Biochemist: The target is a halobacterial output domain-containing protein from Natronoarchaeum: MSSTALSDESARTVAEKVVDAISDAEGEAATELTPPLYDAIDPEALDAVTESMNSEGTIAFEYCGHEVRVDGDGEISIDG

The starting antibody Fv is: VH: QVQLVQSGAEVKKPGSSVKVSCKASGYTFTSAFINWVRQAPGQGLEWMGRVNPYNGRADYAEKFKKRVTITADKSTSTAYMELSSLRSEDTAVYYCARQSNLYGYFDYWGQGTLVTVSS VL: EIVLTQSPDFQSVTPKEKVTITCSANSAVNYLYWYQQKPDQSPKLWVHGTSNLASGVPSRFSGSGSGTDFTLTINSLEAEDAATYYCHHLEYSSSTFGGGTKVEIK

The predicted pose of the binder on its target:
Amino acid sequence: MSSTALSDESARTVAEKVVDAISDAEGEAATELTPPLYDAIDPEALDAVTESMNSEGTIAFEYCGHEVRVDGDGEISIDG
Amino acid sequence: QVQLVQSGAEVKKPGSSVKVSCKASGYTFTSAFINWVRQAPGQGLEWMGRVNPYNGRADYAEKFKKRVTITADKSTSTAYMELSSLRSEDTAVYYCARQSNLYGYFDYWGQGTLVTVSS
Amino acid sequence: EIVLTQSPDFQSVTPKEKVTITCSANSAVNYLYWYQQKPDQSPKLWVHGTSNLASGVPSRFSGSGSGTDFTLTINSLEAEDAATYYCHHLEYSSSTFGGGTKVEIK
Repeated sequence: MSSTALSDESARTVAEKVVDAISDAEGEAATELTPPLYDAIDPEALDAVTESMNSEGTIAFEYCGHEVRVDGDGEISIDG
Repeated sequence: QVQLVQSGAEVKKPGSSVKVSCKASGYTFTSAFINWVRQAPGQGLEWMGRVNPYNGRADYAEKFKKRVTITADKSTSTAYMELSSLRSEDTAVYYCARQSNLYGYFDYWGQGTLVTVSS
Repeated sequence: EIVLTQSPDFQSVTPKEKVTITCSANSAVNYLYWYQQKPDQSPKLWVHGTSNLASGVPSRFSGSGSGTDFTLTINSLEAEDAATYYCHHLEYSSSTFGGGTKVEIK
């Protein structure tokens, strides 16, 4: 499992990581999240901004009742 | 690599039913909706409905709601579309498509299944 | 219910010339998607989020628009671009396609 998981993790976009984190926090499958991510924030814009930020930059938004923060390294925190 | 493989072409008589399968591989089957879209010869794309494979819930286009049943079998990673009371106007290619939860669009499509309804 | 109206239904265009395809919604929509379909093939995602080109889509394509009016443009038509193009809108539990625009090489 580790090599496949590592490959999938390194290939995931920030938008994918956000959905996964919220899915885990909610205990819900991604198909059960309401609203879908694209109704809360433009996922391509999120990926583009975080890719262009330096490591000290952050972006924050609300999704599924959670405060989501993303830094320039692509690290995600929920309700921090 | 994500792949959706559909069952083969079918020839049906008016009044009968058809059940088309869509076998998914290369991803977690329960993580994304499977949509069904049809295309009559020389015509455009027409959305029929979708199923959430996680819980089996389906949403249907109003036009098809009384004649279509869309289901998913988690144990075989396969979605199904069954259309009943077939008429000649139901002659079409039927596609399954995976819906991106992130972006909403249909990112992977099956190869299509031709269903021909003729007397 | 959202209805998408594409125009024109059909275009025959000289190579290297510009192609413009429009898609109009009967009320404002947040996002619009475009698909390319060649004969006897499944549709392929072409443009998403109104203006983002899918992987492998040539830069001669561009998407634009907002509200009710959206456009797909090919700025210099190539032979391999001959296909039918569909706009697509997704609501939470339903979906709709435009009627399609067939593009041929003159």

How does it sit?

Structural biologist: Structures and outcomes here are all computed, not measured. Numbering is sequential along each chain; H: and L: mark the antibody's heavy and light chains, and unprefixed residues are the target's. CDR-H1 and CDR-H2 cover Ala29, Thr31 and Glu32, while CDR-H3 reaches Glu16, Val19, Pro43, Glu44 and Asp47. The light chain meets Glu44 and the loop around Pro36, along with Tyr38.

Biochemist: If we introduce H:A32G, should we expect improvement?

Structural biologist: No, expect a decline. H:Ala32 in CDR-H1 only grazes Thr31, yet with glycine no reliable pose emerges. Perhaps the added flexibility unsettles the loop.

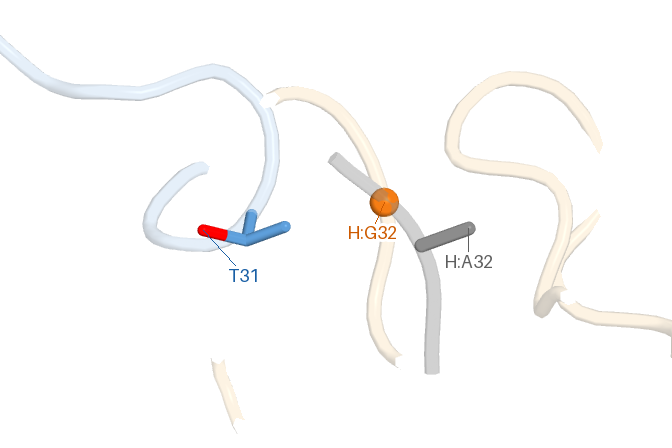
H:A32G near Thr31, with the old side chain gray, the new one orange and target residues blue. Only one of the repeated predictions is pictured each time, with dashes for its possible hydrogen bonds; a bond that most other predictions lack is treated as absent in the text.

Biochemist: Do L:Y31L and L:Y92L together strengthen binding?

Structural biologist: Yes, predicted binding goes up, and this becomes the parent. In CDR-L1, L:Tyr31 lies against Tyr38 and hydrogen-bonds to its backbone; leucine merely brushes Tyr38 and Asp42. In CDR-L3, L:Leu92 keeps the tyrosine's contact with Pro36 but loses Thr34. These sparser contacts don't explain the gain.

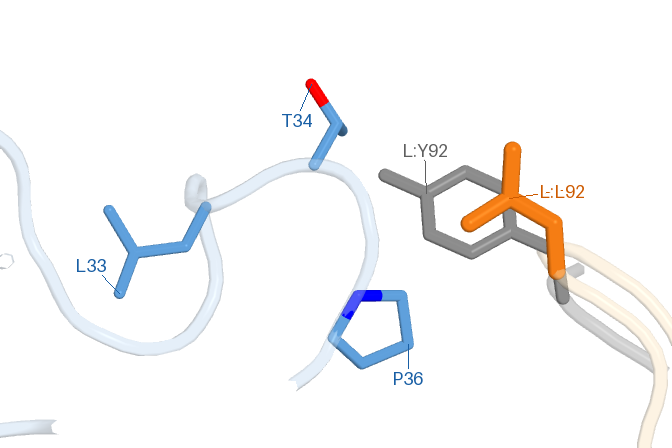
L:Y92L beside Leu33, Thr34 and Pro36.

Biochemist: Which binds more tightly, the H:Y103M variant or the parent?

Structural biologist: The parent, by prediction. H:Tyr103 in CDR-H3 rests on Pro43 and Glu44 and hydrogen-bonds to Asp47. Methionine has neither ring nor hydroxyl, and the complex can't be placed with confidence.

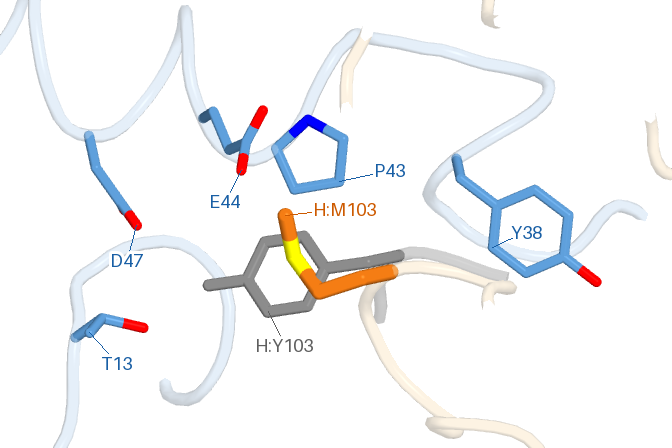
H:Y103M with Pro43, Glu44 and Asp47.

Biochemist: Can H:L102I out-bind the parent?

Structural biologist: Yes, by a large predicted margin, so it is carried forward. This CDR-H3 residue keeps Glu16 and Val19, adding Ala15 and a backbone-to-backbone hydrogen bond with Tyr38. Neighboring H:Tyr103 gains Ala15 and a hydrogen bond to Thr13, though H:Asn52 loses its bond to Glu32. The beta-branched side chain may seat the loop better against this helix.

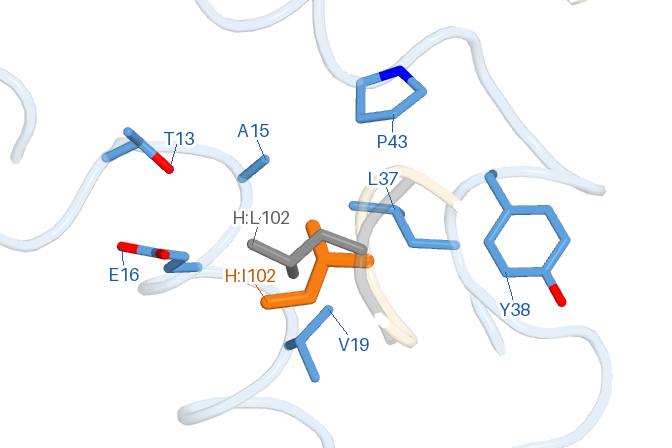
H:L102I among Ala15, Glu16, Val19 and Tyr38.

Biochemist: Should H:N55Y with H:I102Y go into affinity maturation?

Structural biologist: No, the pair is predicted to undermine binding. In CDR-H2, H:Tyr55 trades asparagine's hydrogen bond to Glu32 for packing. H:Tyr102, possibly too bulky, loses Ala15 and the backbone bond to Tyr38. Either could be responsible.

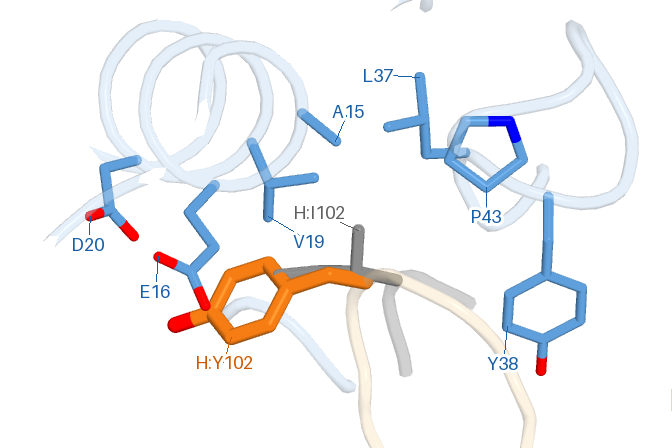
H:I102Y with Ala15, Glu16, Val19 and Tyr38.

Biochemist: Should we expect H:Y103M to improve the present parent?

Structural biologist: No, expect a steep decline. Methionine retains Pro43 and Glu44 but gives up Ala15 and the hydrogen bonds to Thr13 and Asp47, suggesting that tyrosine ties these parts of the site together.

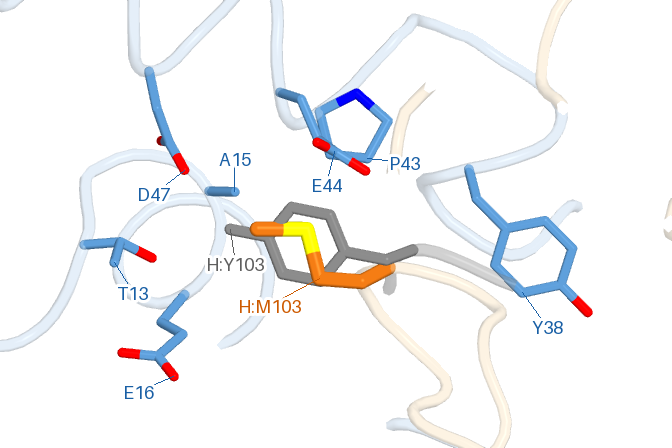
H:Y103M with Thr13, Ala15, Pro43, Glu44 and Asp47.

Biochemist: Does H:N101V with L:L90P help binding?

Structural biologist: Yes, modelled binding rises, and both are kept. In CDR-H3, H:Val101 extends asparagine's Thr31 contact to Ala30, a good nonpolar partner, and forms a backbone bond with Leu37. L:Pro90 in CDR-L3 sits against Tyr38, as leucine does, and H:Arg50 gains a hydrogen bond to Tyr38. The credit can't be divided.

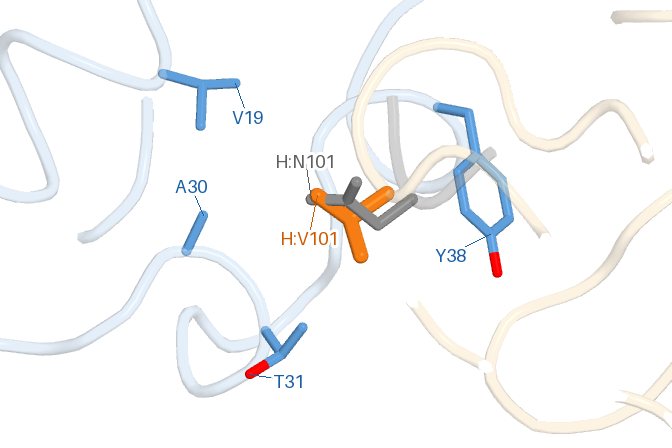
H:N101V near Val19, Ala30, Thr31 and Tyr38.

Biochemist: Between L:L92M and the parent, which binds more tightly?

Structural biologist: The variant is predicted to, and becomes the parent. Both residues lie along Pro35, Pro36 and Asp39, with a backbone hydrogen bond to Asp39, while H:Val101 loses its Leu37 bond. Flexible methionine may fit the prolines better, but the contacts don't show why it wins.

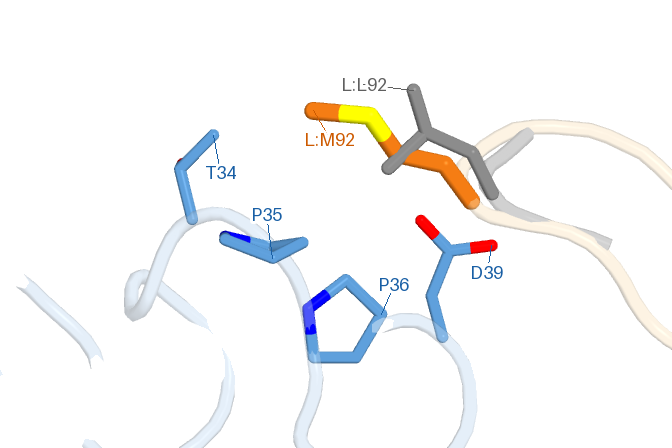
L:L92M beside Pro35, Pro36 and Asp39.

Biochemist: Can H:V101R with H:I102R beat the parent?

Structural biologist: No, the prediction falls far short, with no dependable pose. Although the target is acidic, the parent's valine and isoleucine cover Ala30, Ala15 and Val19, which probably suit long, charged side chains poorly.

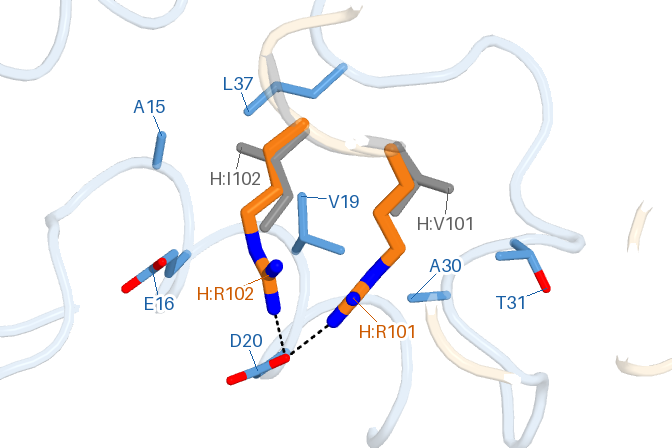
H:V101R and H:I102R with Ala15, Glu16, Val19, Ala30 and Thr31.

Biochemist: Do H:G104P and L:E91F belong in the maturation round?

Structural biologist: No, together they badly weaken predicted binding. Proline in CDR-H3 presses on Tyr38, which glycine hardly reaches. But L:Phe91 in CDR-L3 loses glutamate's backbone hydrogen bond to Tyr38, and the bonds from H:Ile102 and L:Asn30 to that residue go too. Either substitution might distort the fit around it.

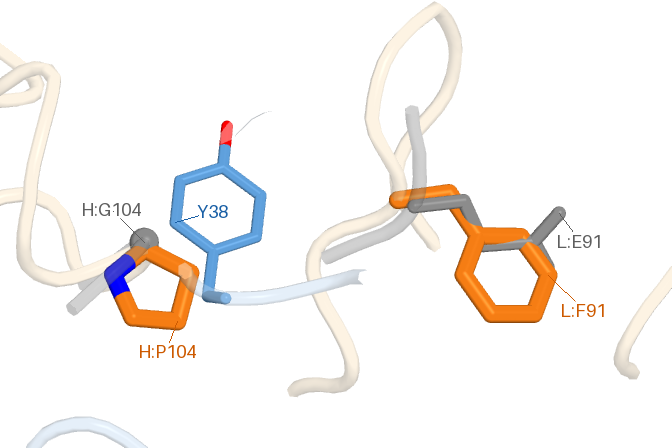
L:E91F and H:G104P around Tyr38, with the old binder overlaid on the new pose.

Biochemist: Should we expect improvement from H:N52S with L:P90D?

Structural biologist: No, expect weaker binding. In CDR-H2, the shorter serine still hydrogen-bonds to Thr31 but loses asparagine's bond to its backbone. L:Asp90 leaves Tyr38, and H:Arg50 loses its bond there. A new salt bridge from H:Arg57 to Glu32 apparently can't compensate.

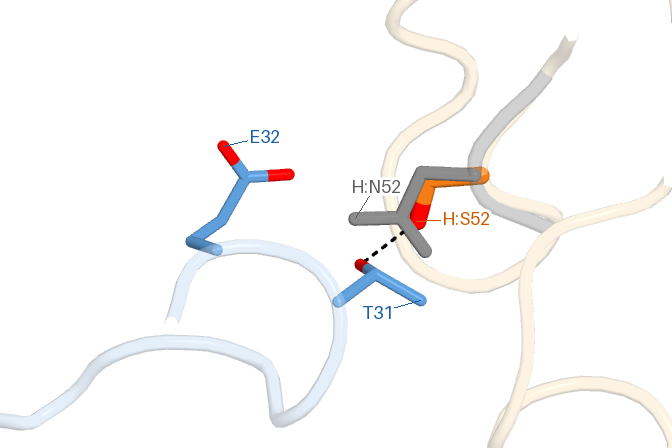
H:N52S by Thr31 and Glu32, with the old binder overlaid on the new pose.

Biochemist: Does H:T30K with H:Y103F bind better?

Structural biologist: No, it is predicted to bind worse. Residue H:30 in CDR-H1 only skims Thr31 either way. H:Phe103 keeps Ala15, Pro43 and Glu44 but cannot hydrogen-bond to Thr13 or Asp47. The missing hydroxyl is the likelier cause, though it isn't tested alone.

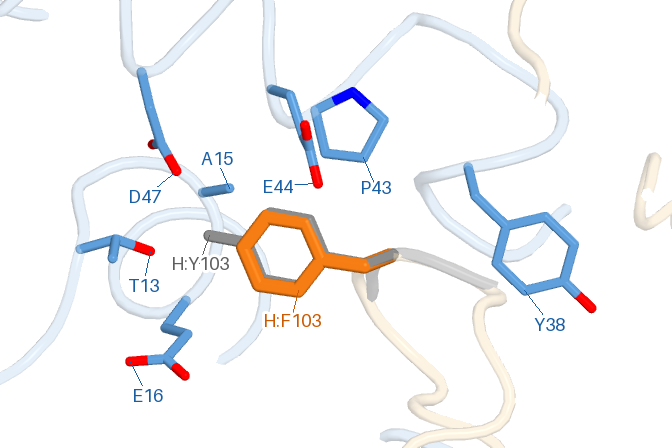
H:Y103F with Thr13, Ala15, Pro43, Glu44 and Asp47.

Biochemist: Compare H:A32V with the parent: which is tighter?

Structural biologist: Neither; the predictions look equivalent, so alanine stays. Valine likewise just grazes Thr31. Given the glycine result, a side chain here may matter mainly for loop shape.

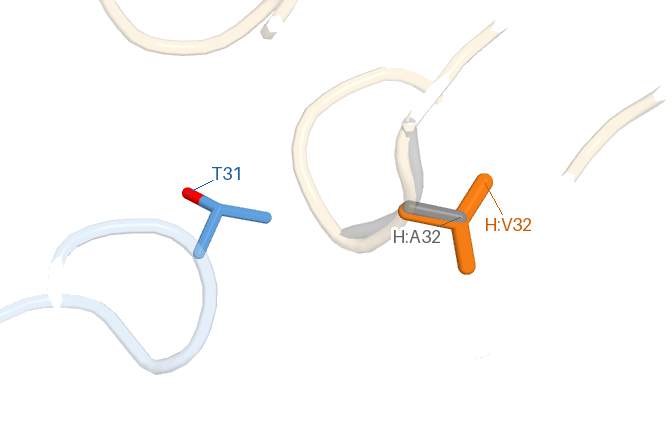
H:A32V near Thr31.

Biochemist: Can L:L32I with L:P90S out-bind the parent?

Structural biologist: No, it ties in the predictions and isn't kept. Neither residue at L:32 in CDR-L1 steadily contacts the target, and serine takes over proline's packing against Tyr38. Proline therefore seems dispensable at L:90.

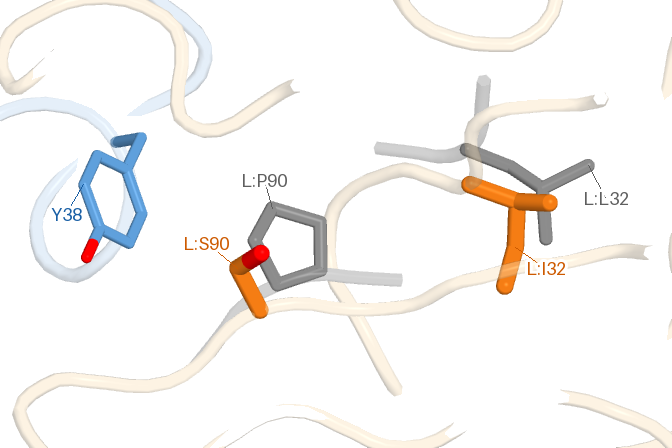
L:P90S and L:L32I with Tyr38.

Biochemist: Should H:I102L go into maturation?

Structural biologist: No, restoring leucine lowers predicted binding. It keeps isoleucine's contacts, including the Tyr38 backbone bond, but H:Tyr103 stops packing against Asp47, and L:Tyr33 against Glu44. Isoleucine's advantage may be a subtle one of shape.

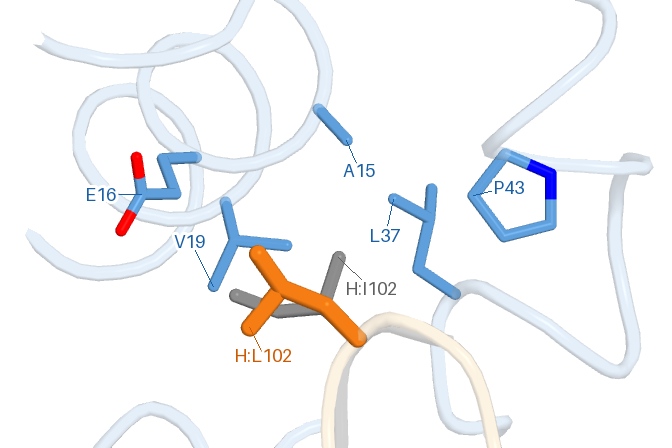
H:I102L with Ala15, Glu16 and Val19.

Biochemist: If we introduce L:L31G, should we expect improvement?

Structural biologist: No, expect no meaningful change, so the parent stands. Leucine by now touches Tyr38, Asp42 and Pro43, and glycine gives up all of that. Those contacts seem to contribute little.

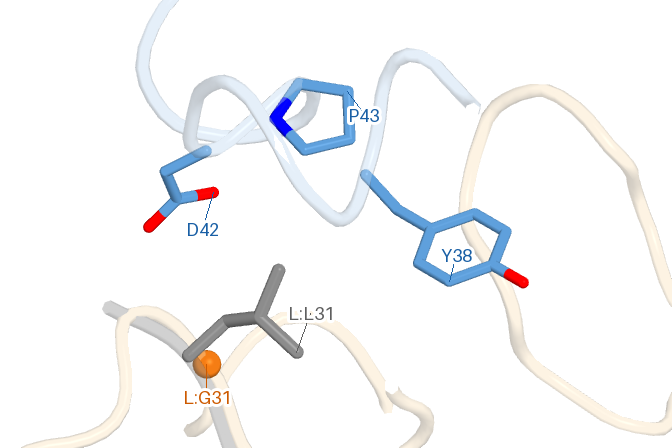
L:L31G with Tyr38, Asp42 and Pro43.

Biochemist: Does H:Y54E with L:L31R improve binding?

Structural biologist: No, computed binding stays about the same, and neither is adopted. H:Glu54 in CDR-H2 keeps tyrosine's contacts with Ala29 and Glu32 but brings like charges together. L:Arg31 keeps Tyr38 and Asp42, loses Pro43, and hydrogen-bonds to the Tyr38 backbone, while L:Asn30 loses that bond. The effects may cancel, or both be small.

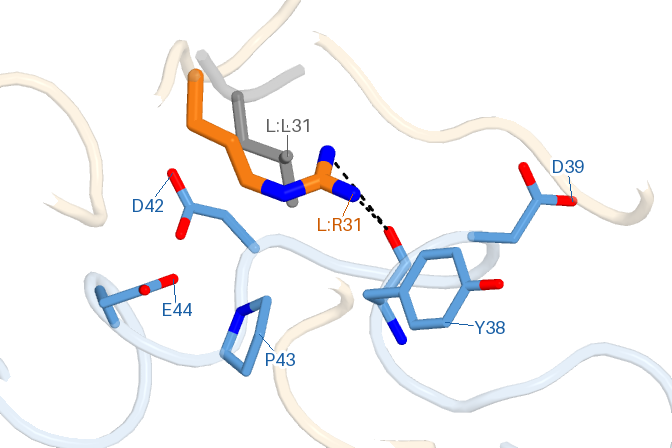
L:L31R beside Tyr38, Asp39, Asp42 and Pro43.

Biochemist: Which binds more tightly, H:I102L with L:N52Q or the parent?

Structural biologist: The parent, in the models. Leucine again keeps isoleucine's contacts, while the longer glutamine in CDR-L2 loses asparagine's hydrogen bond to Glu44. Since H:I102L alone gives a decline, glutamine's share is unclear.

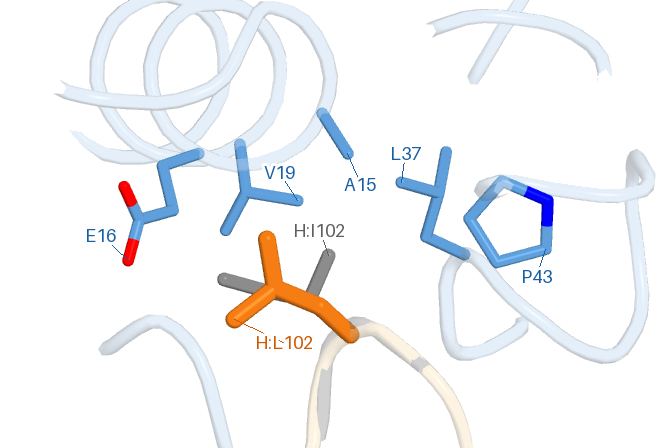
H:I102L with Ala15, Glu16, Val19 and Leu37.

Biochemist: Which design is best overall?

Structural biologist: The one carrying H:N101V, H:L102I, L:Y31L, L:L90P and L:Y92M. It has a confidently modelled interface and is predicted to bind far better than the start.

Its sequence is: VH: QVQLVQSGAEVKKPGSSVKVSCKASGYTFTSAFINWVRQAPGQGLEWMGRVNPYNGRADYAEKFKKRVTITADKSTSTAYMELSSLRSEDTAVYYCARQSVIYGYFDYWGQGTLVTVSS VL: EIVLTQSPDFQSVTPKEKVTITCSANSAVNLLYWYQQKPDQSPKLWVHGTSNLASGVPSRFSGSGSGTDFTLTINSLEAEDAATYYCHHPEMSSSTFGGGTKVEIK

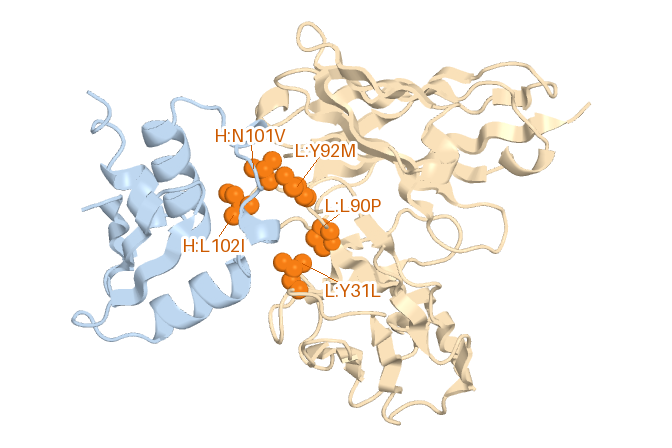
The final complex, with the target pale blue, the binder pale orange and side chains that differ from the start as orange spheres.

Biochemist: What does this target want from a binder?

Structural biologist: The predictions favor a CDR-H3 with isoleucine at H:102 against Ala15, Glu16 and Val19, and tyrosine at H:103, its ring on Pro43 and Glu44 and its hydroxyl reaching Thr13 and Asp47. They favor methionine at L:92 along Pro35 and Pro36, and valine at H:101 paired with proline at L:90. The best model surrounds Tyr38 with hydrogen bonds from both chains and uses asparagines at H:52, H:55 and L:52 to hold Thr31, Glu32 and Glu44.

Position L:31 looks tolerant, and H:32 accepts alanine or valine. The predictions argue against glycine at H:32, leucine at H:102, replacing H:Tyr103, disturbing the bonds around Tyr38, and putting arginines at both H:101 and H:102, however acidic the target.